# Substitutions in an antibody Fv against nucleoid-associated protein NH26_16535

The target is NH26_16535, a nucleoid-associated protein from the Bacteroidota/Chlorobiota group.

Target sequence: MDFSNMFGQLKDVQEKLKAAQEELVNVVAEADAGGGMVRCVANAKKQVIKLEIDPLLCKEEDKEMLQDLVIAAVNKAIAEADQKGQERLMKTTKGMMPNIPGMDFGNLG

Starting Fv: VH: QVQLVQSGAEVKKPGASVKVSCKAFGYTFTKSFIHWVRQAPGQGLEWVGWIYPDSGRTNYAQKFQGRVTMTRDTSISTAYMELSRLRSDDTAVYYCARENLQREGFDIWGQGTMVTVSS VL: DIQMTQSPSSVSASVGDRVTIACRASESIRNYLNWYQQRPGKAPQLLIYAASRLESGVPSRFSGSGSGTDFTLTINSLQPEDFATYYCQQHYNLPATFGGGTKLEIK

Computed backbone of the complex, before any changes:
């Protein structure tokens, strides 16, 4: 068995994973709170890209409800984008892991 | 266990009022919307309105504006819907349902309260 | 108000069948669409949210698809407990409106 070839295959997996991690900025998700009164788009790098707030919430009396809905929408969008990012990274490693002799990285499917 | 438990069935005459209660268990009552949805016999679901229990702020479907009042008592985790000037076409099962800020949709529903309006 | 139109209003099918239910919005609601199941005499239960995401505990034989104005609920390999009425609901704008329902009956 050629150990050089096996280490080369592991290095190829590492490089593809690095490239996929760099692309996470482009993996986005949208979520809302309050039936669309607050909407948020976030990416898998935990960055908020867009925040839409219904004018109905832009009164001083609704400040606390606005804060609750913003927190909820942001947290949901970040969690969703993170899940999509993890699925992207999993797809990258799953496509290569079964071909490495003597190593079992598991098929998580 | 997360659940919503509603008050019992009511029989009312036209022109009367009804007040249905909805008690929440197992979650932070003040930080979720409570929606009210009704269903006339053999018919579909009709949205009545919502209340945000923390602030007491409400939003009613235009059809019910002026006849419905939604309130809550945060000390007992209970929401209320009062419908006045009842008509025979208000006969329906009235549901309360939670819209949790952390989840999508109406994920927890009460068992329903039958309100019958008859002479 | 956003109008939600479901079709068909009823479907007769047998255990093991595949059933498709359509829902159309009067304007784009992007993916802000939920599906509920209501068994006779029971409260509705959330099945699918965000057009295609299964609620926790919902069997994988249920799936949702679509975006914009046209949406579909699909039930693969019907089970006896699936004979119920199904409602779509938009939550893009208030008031949150429901479709008219689709009653799934045993053939």

The site spans strands carrying Glu30, Asp32 and Arg39, a glycine loop from Gly34 to Gly36, and a helical surface that includes Met65, Asp68, Leu69, Ala72, Lys76 and Glu80. Binder residues are marked VH or VL, and unmarked residues belong to the target. Numbering is sequential along each chain. All structures and binding outcomes here are computed predictions, with nothing measured.

## The heavy-chain loops and the helical surface

Introduced into the starting binder, VH F33P is a predicted improvement for binding. The phenylalanine lies against Gly34, Met65 and Leu69, whereas proline makes no lasting contact. Elsewhere, VH Glu99 gains a hydrogen bond to the Gly34 backbone, and VL His91 forms a main-chain bond with Gly36. VH Leu101 loses its packing with Asp68 and its backbone bond to Lys76, and VL Arg30 comes near the like-charged Lys50. The benefit may come from better seating on the glycine loop. This variant becomes the baseline, the best design so far, on which the next is built.

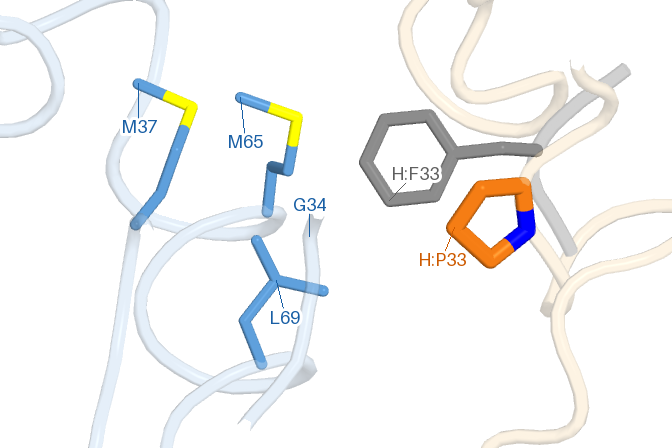
VH F33P beside Gly34, Met65 and Leu69, with the old side chain gray, the new one orange and target residues blue. Only one of the repeated predictions is pictured each time, with dashes for its possible hydrogen bonds; the text counts only contacts that most of the models share.

My guess from the prediction is that VH N100S with VH L101F greatly weakens binding. In the baseline, VH Asn100 only grazes Lys76, while VH Leu101 nestles against Ala33, Leu69 and Ala72. The variant cannot be placed reliably on the target. A rigid ring may be too bulky for that nonpolar patch, though this pair does not separate the two effects.

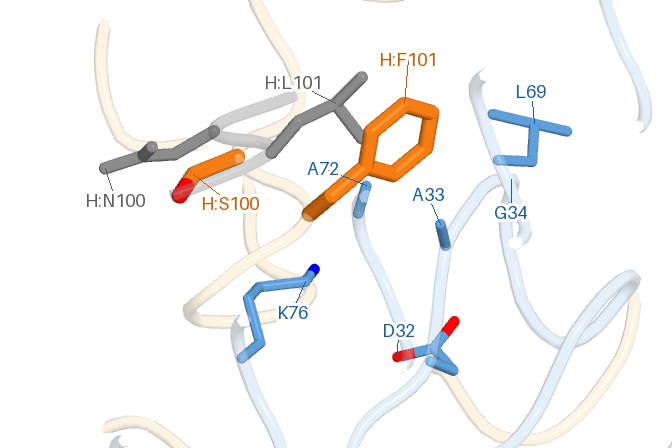
VH N100S and VH L101F near Ala33, Leu69, Ala72 and Lys76.

The modelled affinity conferred by VH E104R with VL N93T trails the baseline's by a wide margin. VH Glu104 sits close to Asp32, so reversing its charge looks attractive, but arginine would also be near Lys76. Threonine, meanwhile, may not reproduce the hydrogen bond from VL Asn93 to Arg39. With no dependable complex to inspect, either substitution could be responsible.

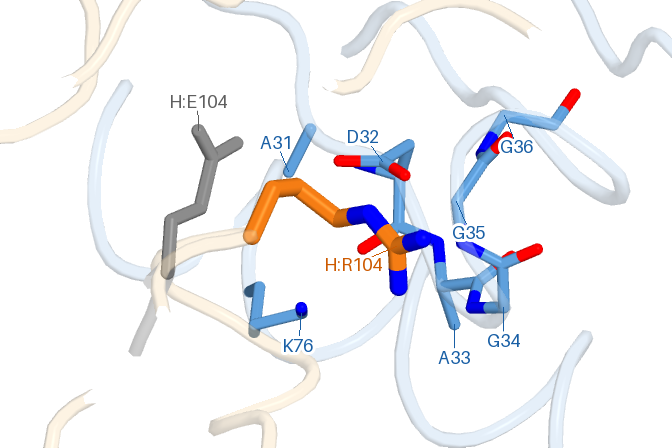
VH E104R with Ala31, Asp32, the glycine loop and Lys76.

The computed outcome of VH S55F is a large loss of binding. The serine just brushes Met65, and phenylalanine might seem a good partner for methionine, yet no convincing binding mode emerges. So slight a contact does not explain the loss, although the CDR-H2 loop may need a small residue here.

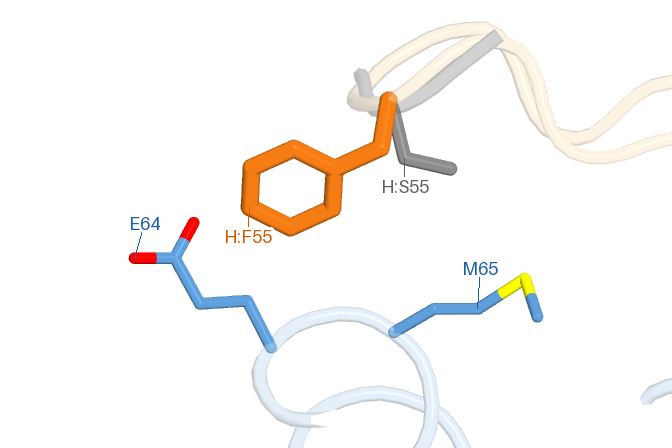
VH S55F next to Glu64 and Met65.

## Around Asp32 and the glycine loop

Introduced into this binder, VL H91Y is a major setback for predicted binding. The histidine hydrogen-bonds to Asp32 while its backbone pairs with that of Gly36. The tyrosine variant has no well-defined position on the target. I suspect that the longer side chain cannot meet Asp32 without pushing the main chain off the glycine loop.

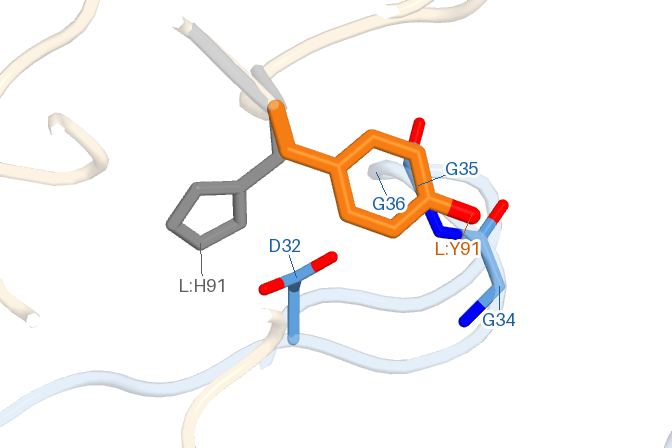
VL H91Y beside Asp32 and Gly34 to Gly36.

My expectation from the modelling is that VH E104W strengthens binding. Glutamate puts a negative charge near Asp32, and tryptophan replaces that encounter with packing against Ala31 and Lys76. A broad indole suits an alanine methyl and the aliphatic stem of a lysine, so the gain plausibly combines new packing with reduced repulsion. The baseline now carries VH F33P and VH E104W.

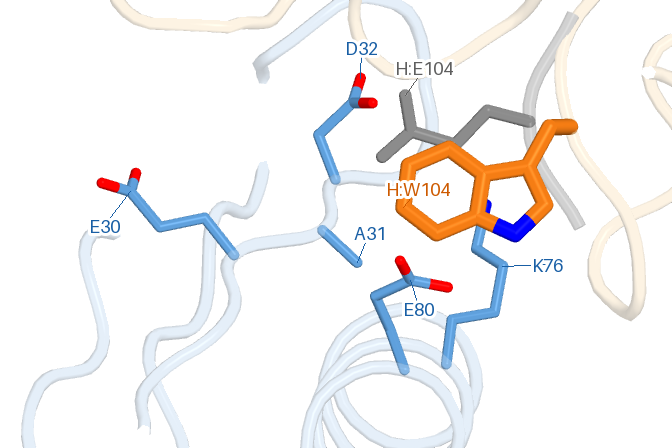
VH E104W among Ala31, Asp32, Lys76 and Glu80.

## The target's acidic side chains

The predicted affinity with VH Y52F and VL Y92D falls far below that of the baseline. VH Tyr52 rests on Met65 and Asp68 and hydrogen-bonds to the latter, a bond that phenylalanine cannot supply. VL Tyr92 lies along Arg39 and bonds to it through the backbone; aspartate offers a complementary charge but gives up the ring. The variant's placement is uncertain, and either loss could matter.

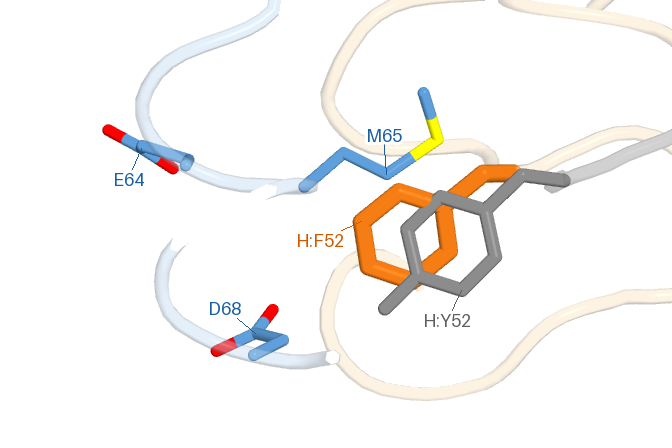
VH Y52F with Glu64, Met65 and Asp68.

The outcome of VH E99D with VL R53K is a steep drop in computed binding. VH Glu99 reaches the Gly34 backbone, and VL Arg53 lies over Glu80 and Gln83, forming salt bridges with Glu80 and Glu87. Both substitutions keep the charge but shorten the side chain, and no trustworthy complex results. Reach or bonding geometry probably matters at one or both positions.

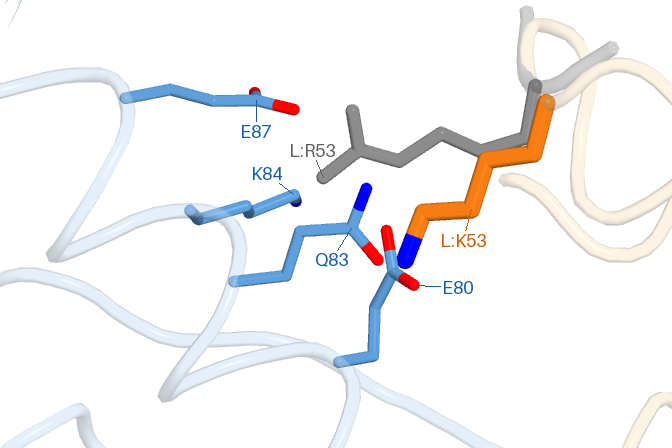
VL R53K facing Glu80, Gln83, Lys84 and Glu87.

Placed in the baseline, VL R30S is a severe setback for modelled binding. Arginine packs against Glu30 and forms salt bridges with Glu30 and Glu52, despite having Arg39 and Lys50 nearby. Serine holds no steady contact, and the Fv shifts, losing the hydrogen bonds from VL Tyr32 to Glu30 and from VH Glu99 to Gly34. The arginine therefore seems to help orient the whole binder.

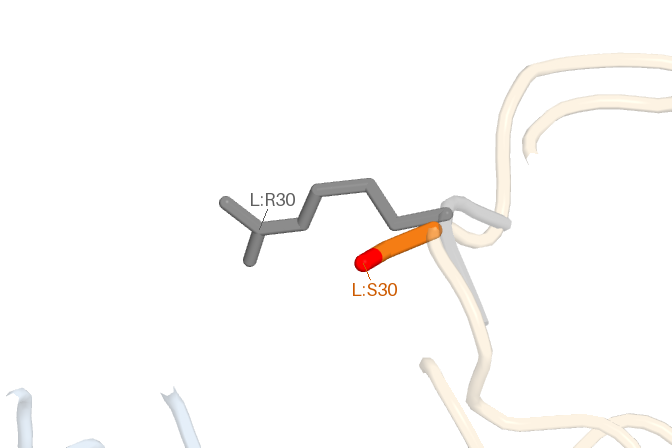
Close-up of the old and new side chains of VL R30S.

## Packing on the helix, strands and loop

My guess, going by the calculation, is that VH L101I with VL L94H weakens binding sharply. VH Leu101 contacts Leu69 and Ala72, while VL Leu94 covers Gly35 and Met37 and shares a backbone hydrogen bond with Gly35. Isoleucine branches closer to the main chain and histidine is more polar, so either could spoil a close fit. The modelled complex is too uncertain to say which.

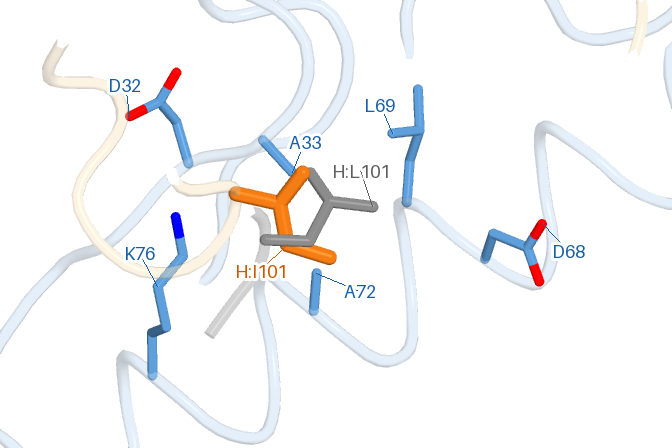
VH L101I near Asp68, Leu69 and Ala72.

The affinity expected from VL N31S with VL Y32K lags far behind the baseline's. VL Asn31 hardly reaches Glu30, but VL Tyr32 hydrogen-bonds to it and spreads across Glu30, Ala31, Asp32 and Arg39. Lysine could pair with the acids, but it lacks the flat ring and might repel Arg39. The variant finds no clear docking position. I suspect the lost tyrosine, although its effect is not isolated.

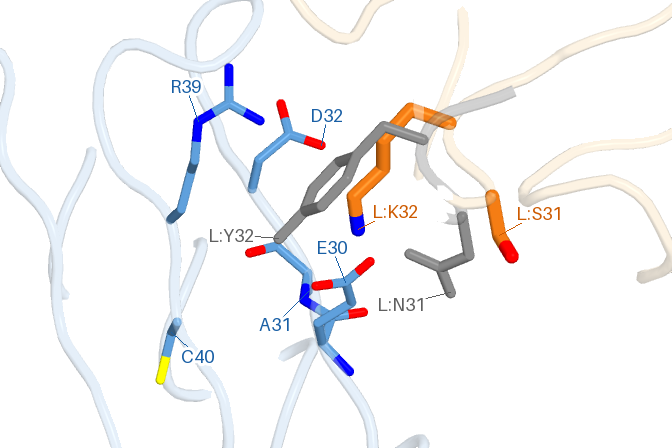
VL N31S and VL Y32K by Glu30, Ala31, Asp32 and Arg39.

The predicted result of VH L101Q is a large loss of binding. Leucine's contact with Leu69 and Ala72 is hydrophobic, and the glutamine variant yields no credible arrangement. Burying an amide there would probably cost its hydration with little in return.

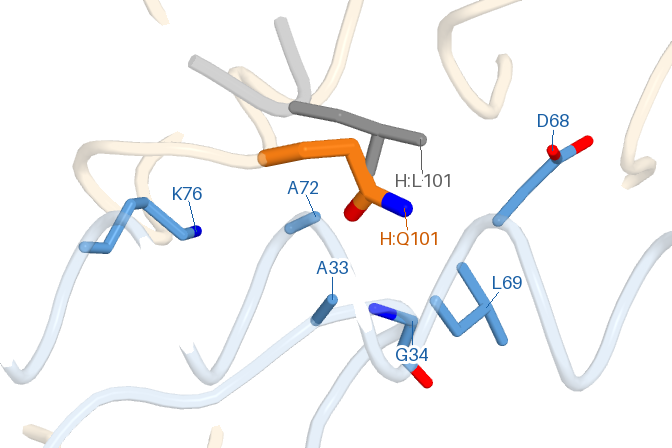
VH L101Q with Ala33, Leu69 and Ala72.

Introduced together, VH S55Y and VH R57Y set computed binding back a long way. VH Ser55 sits at the fringe of Met65, while VH Arg57 leans on that methionine and makes salt bridges with Glu61 and Asp62. The pair removes this charge pairing and again puts a ring at VH position 55. Either could explain why the Fv has no settled placement.

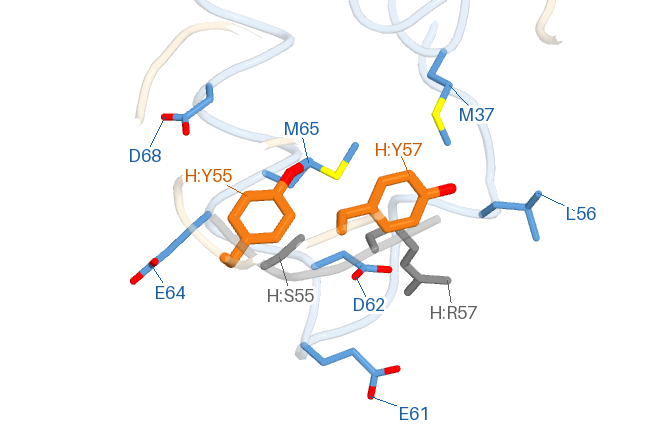
VH S55Y and VH R57Y near Glu61, Asp62 and Met65.

My reading of the prediction is that VH L101F alone greatly weakens binding. Leucine fits against Leu69 and Ala72, whereas phenylalanine leaves the complex poorly defined. This substitution could thus account for the earlier result alongside VH N100S. Taken with glutamine, it suggests that the patch selects for shape as well as hydrophobicity.

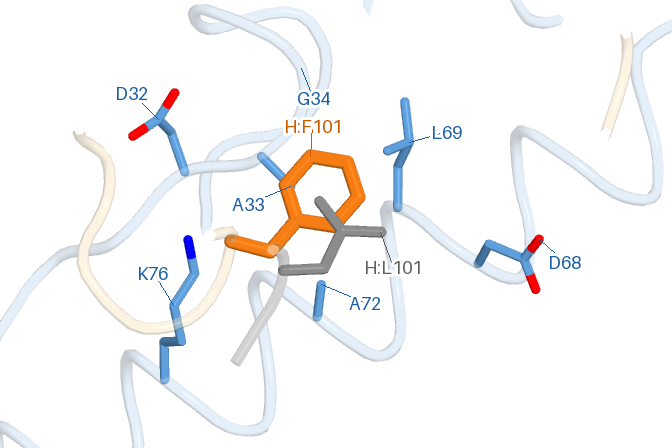
VH L101F beside Ala33, Leu69, Ala72 and Lys76.

The computed affinity conferred by VH W104F is far below that of the baseline. Tryptophan spans Ala31 and Lys76, and the smaller ring gives no reliable binding mode. Since phenylalanine is also uncharged, relief of repulsion from Asp32 is unlikely to be tryptophan's whole advantage. The size or shape of the indole appears to count.

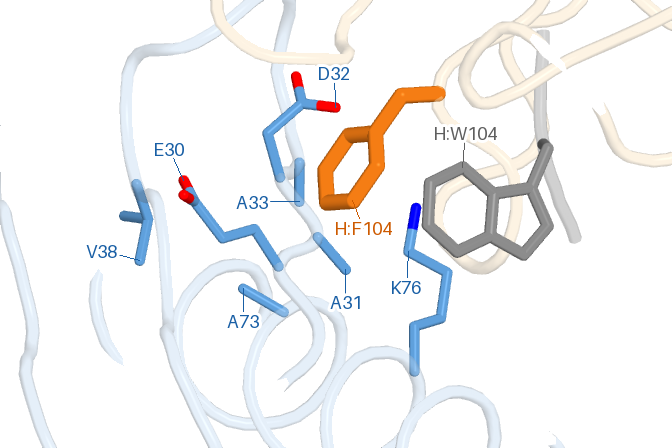
VH W104F among Ala31, Asp32, Ala73 and Lys76.

The outcome of VH P33F with VL A96L is a predicted gain in binding. Neither the proline nor the alanine holds a persistent target contact. The restored phenylalanine meets Gly34, Met65 and Leu69, the new leucine reaches Gly35, and VH Trp50 trades Met37 for Met65. VH Glu99 and VL His91 keep their bonds to the glycine loop, so these do not require proline. Phenylalanine is the less favored residue in the starting background, which suggests that its value depends on its surroundings, but neither substitution can be credited alone. Both are kept.

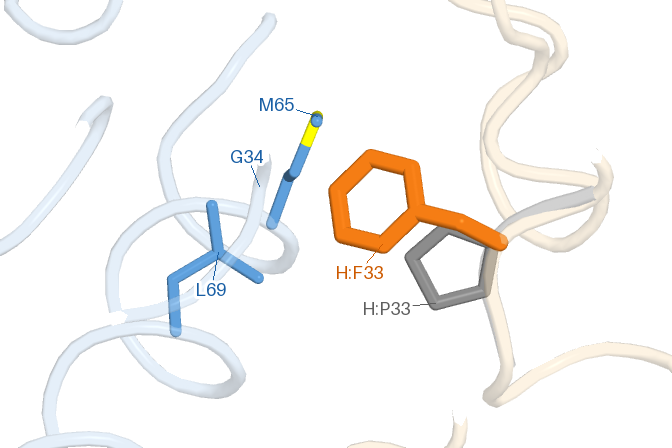
VH P33F with Gly34, Met65 and Leu69.

## The interface as a whole

This last variant is the best overall, with a confidently modelled interface and much better predicted binding than the start. Because VH position 33 has returned to phenylalanine, it differs from the start only by VH E104W and VL A96L.

Final Fv: VH: QVQLVQSGAEVKKPGASVKVSCKAFGYTFTKSFIHWVRQAPGQGLEWVGWIYPDSGRTNYAQKFQGRVTMTRDTSISTAYMELSRLRSDDTAVYYCARENLQRWGFDIWGQGTMVTVSS VL: DIQMTQSPSSVSASVGDRVTIACRASESIRNYLNWYQQRPGKAPQLLIYAASRLESGVPSRFSGSGSGTDFTLTINSLQPEDFATYYCQQHYNLPLTFGGGTKLEIK

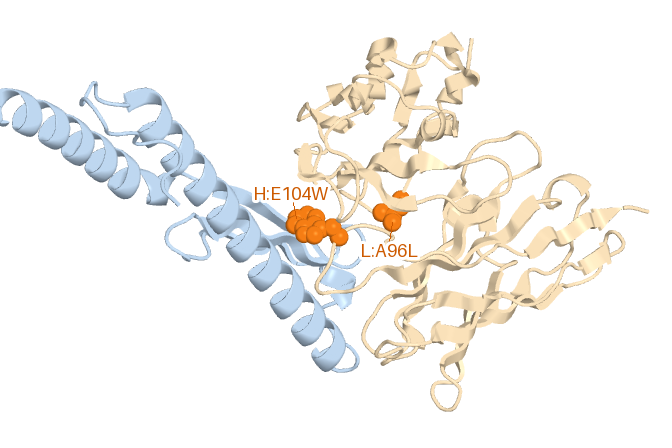
The final complex, with the target pale blue, the binder pale orange and the side chains that differ from the start as orange spheres.

The predictions favor a binder that holds the strands, glycine loop and helix together. Single substitutions give the clearest preferences: leucine at VH 101 against Leu69 and Ala72, tryptophan at VH 104 across Ala31 and Lys76, arginine at VL 30 for Glu30 and Glu52, histidine at VL 91 for Asp32, and a small residue such as serine at VH 55.

Paired substitutions give weaker support to hydrogen-bonding tyrosines at VH 52 and VL 32, tyrosine and asparagine at VL 92 and VL 93 against Arg39, and arginines at VH 57 and VL 53 facing acidic patches. With the same caution, the glycine loop appears to suit glutamate at VH 99, leucines at VL 94 and VL 96, and, in that setting, phenylalanine at VH 33.

The predictions argue against rings at VH 55 or VH 101, a polar residue at VH 101, a smaller ring at VH 104, a larger one at VL 91, and loss of the long basic side chain at VL 30. Even conservative exchanges can be costly, so this target seems to ask for the appropriate length and shape as much as the appropriate chemistry.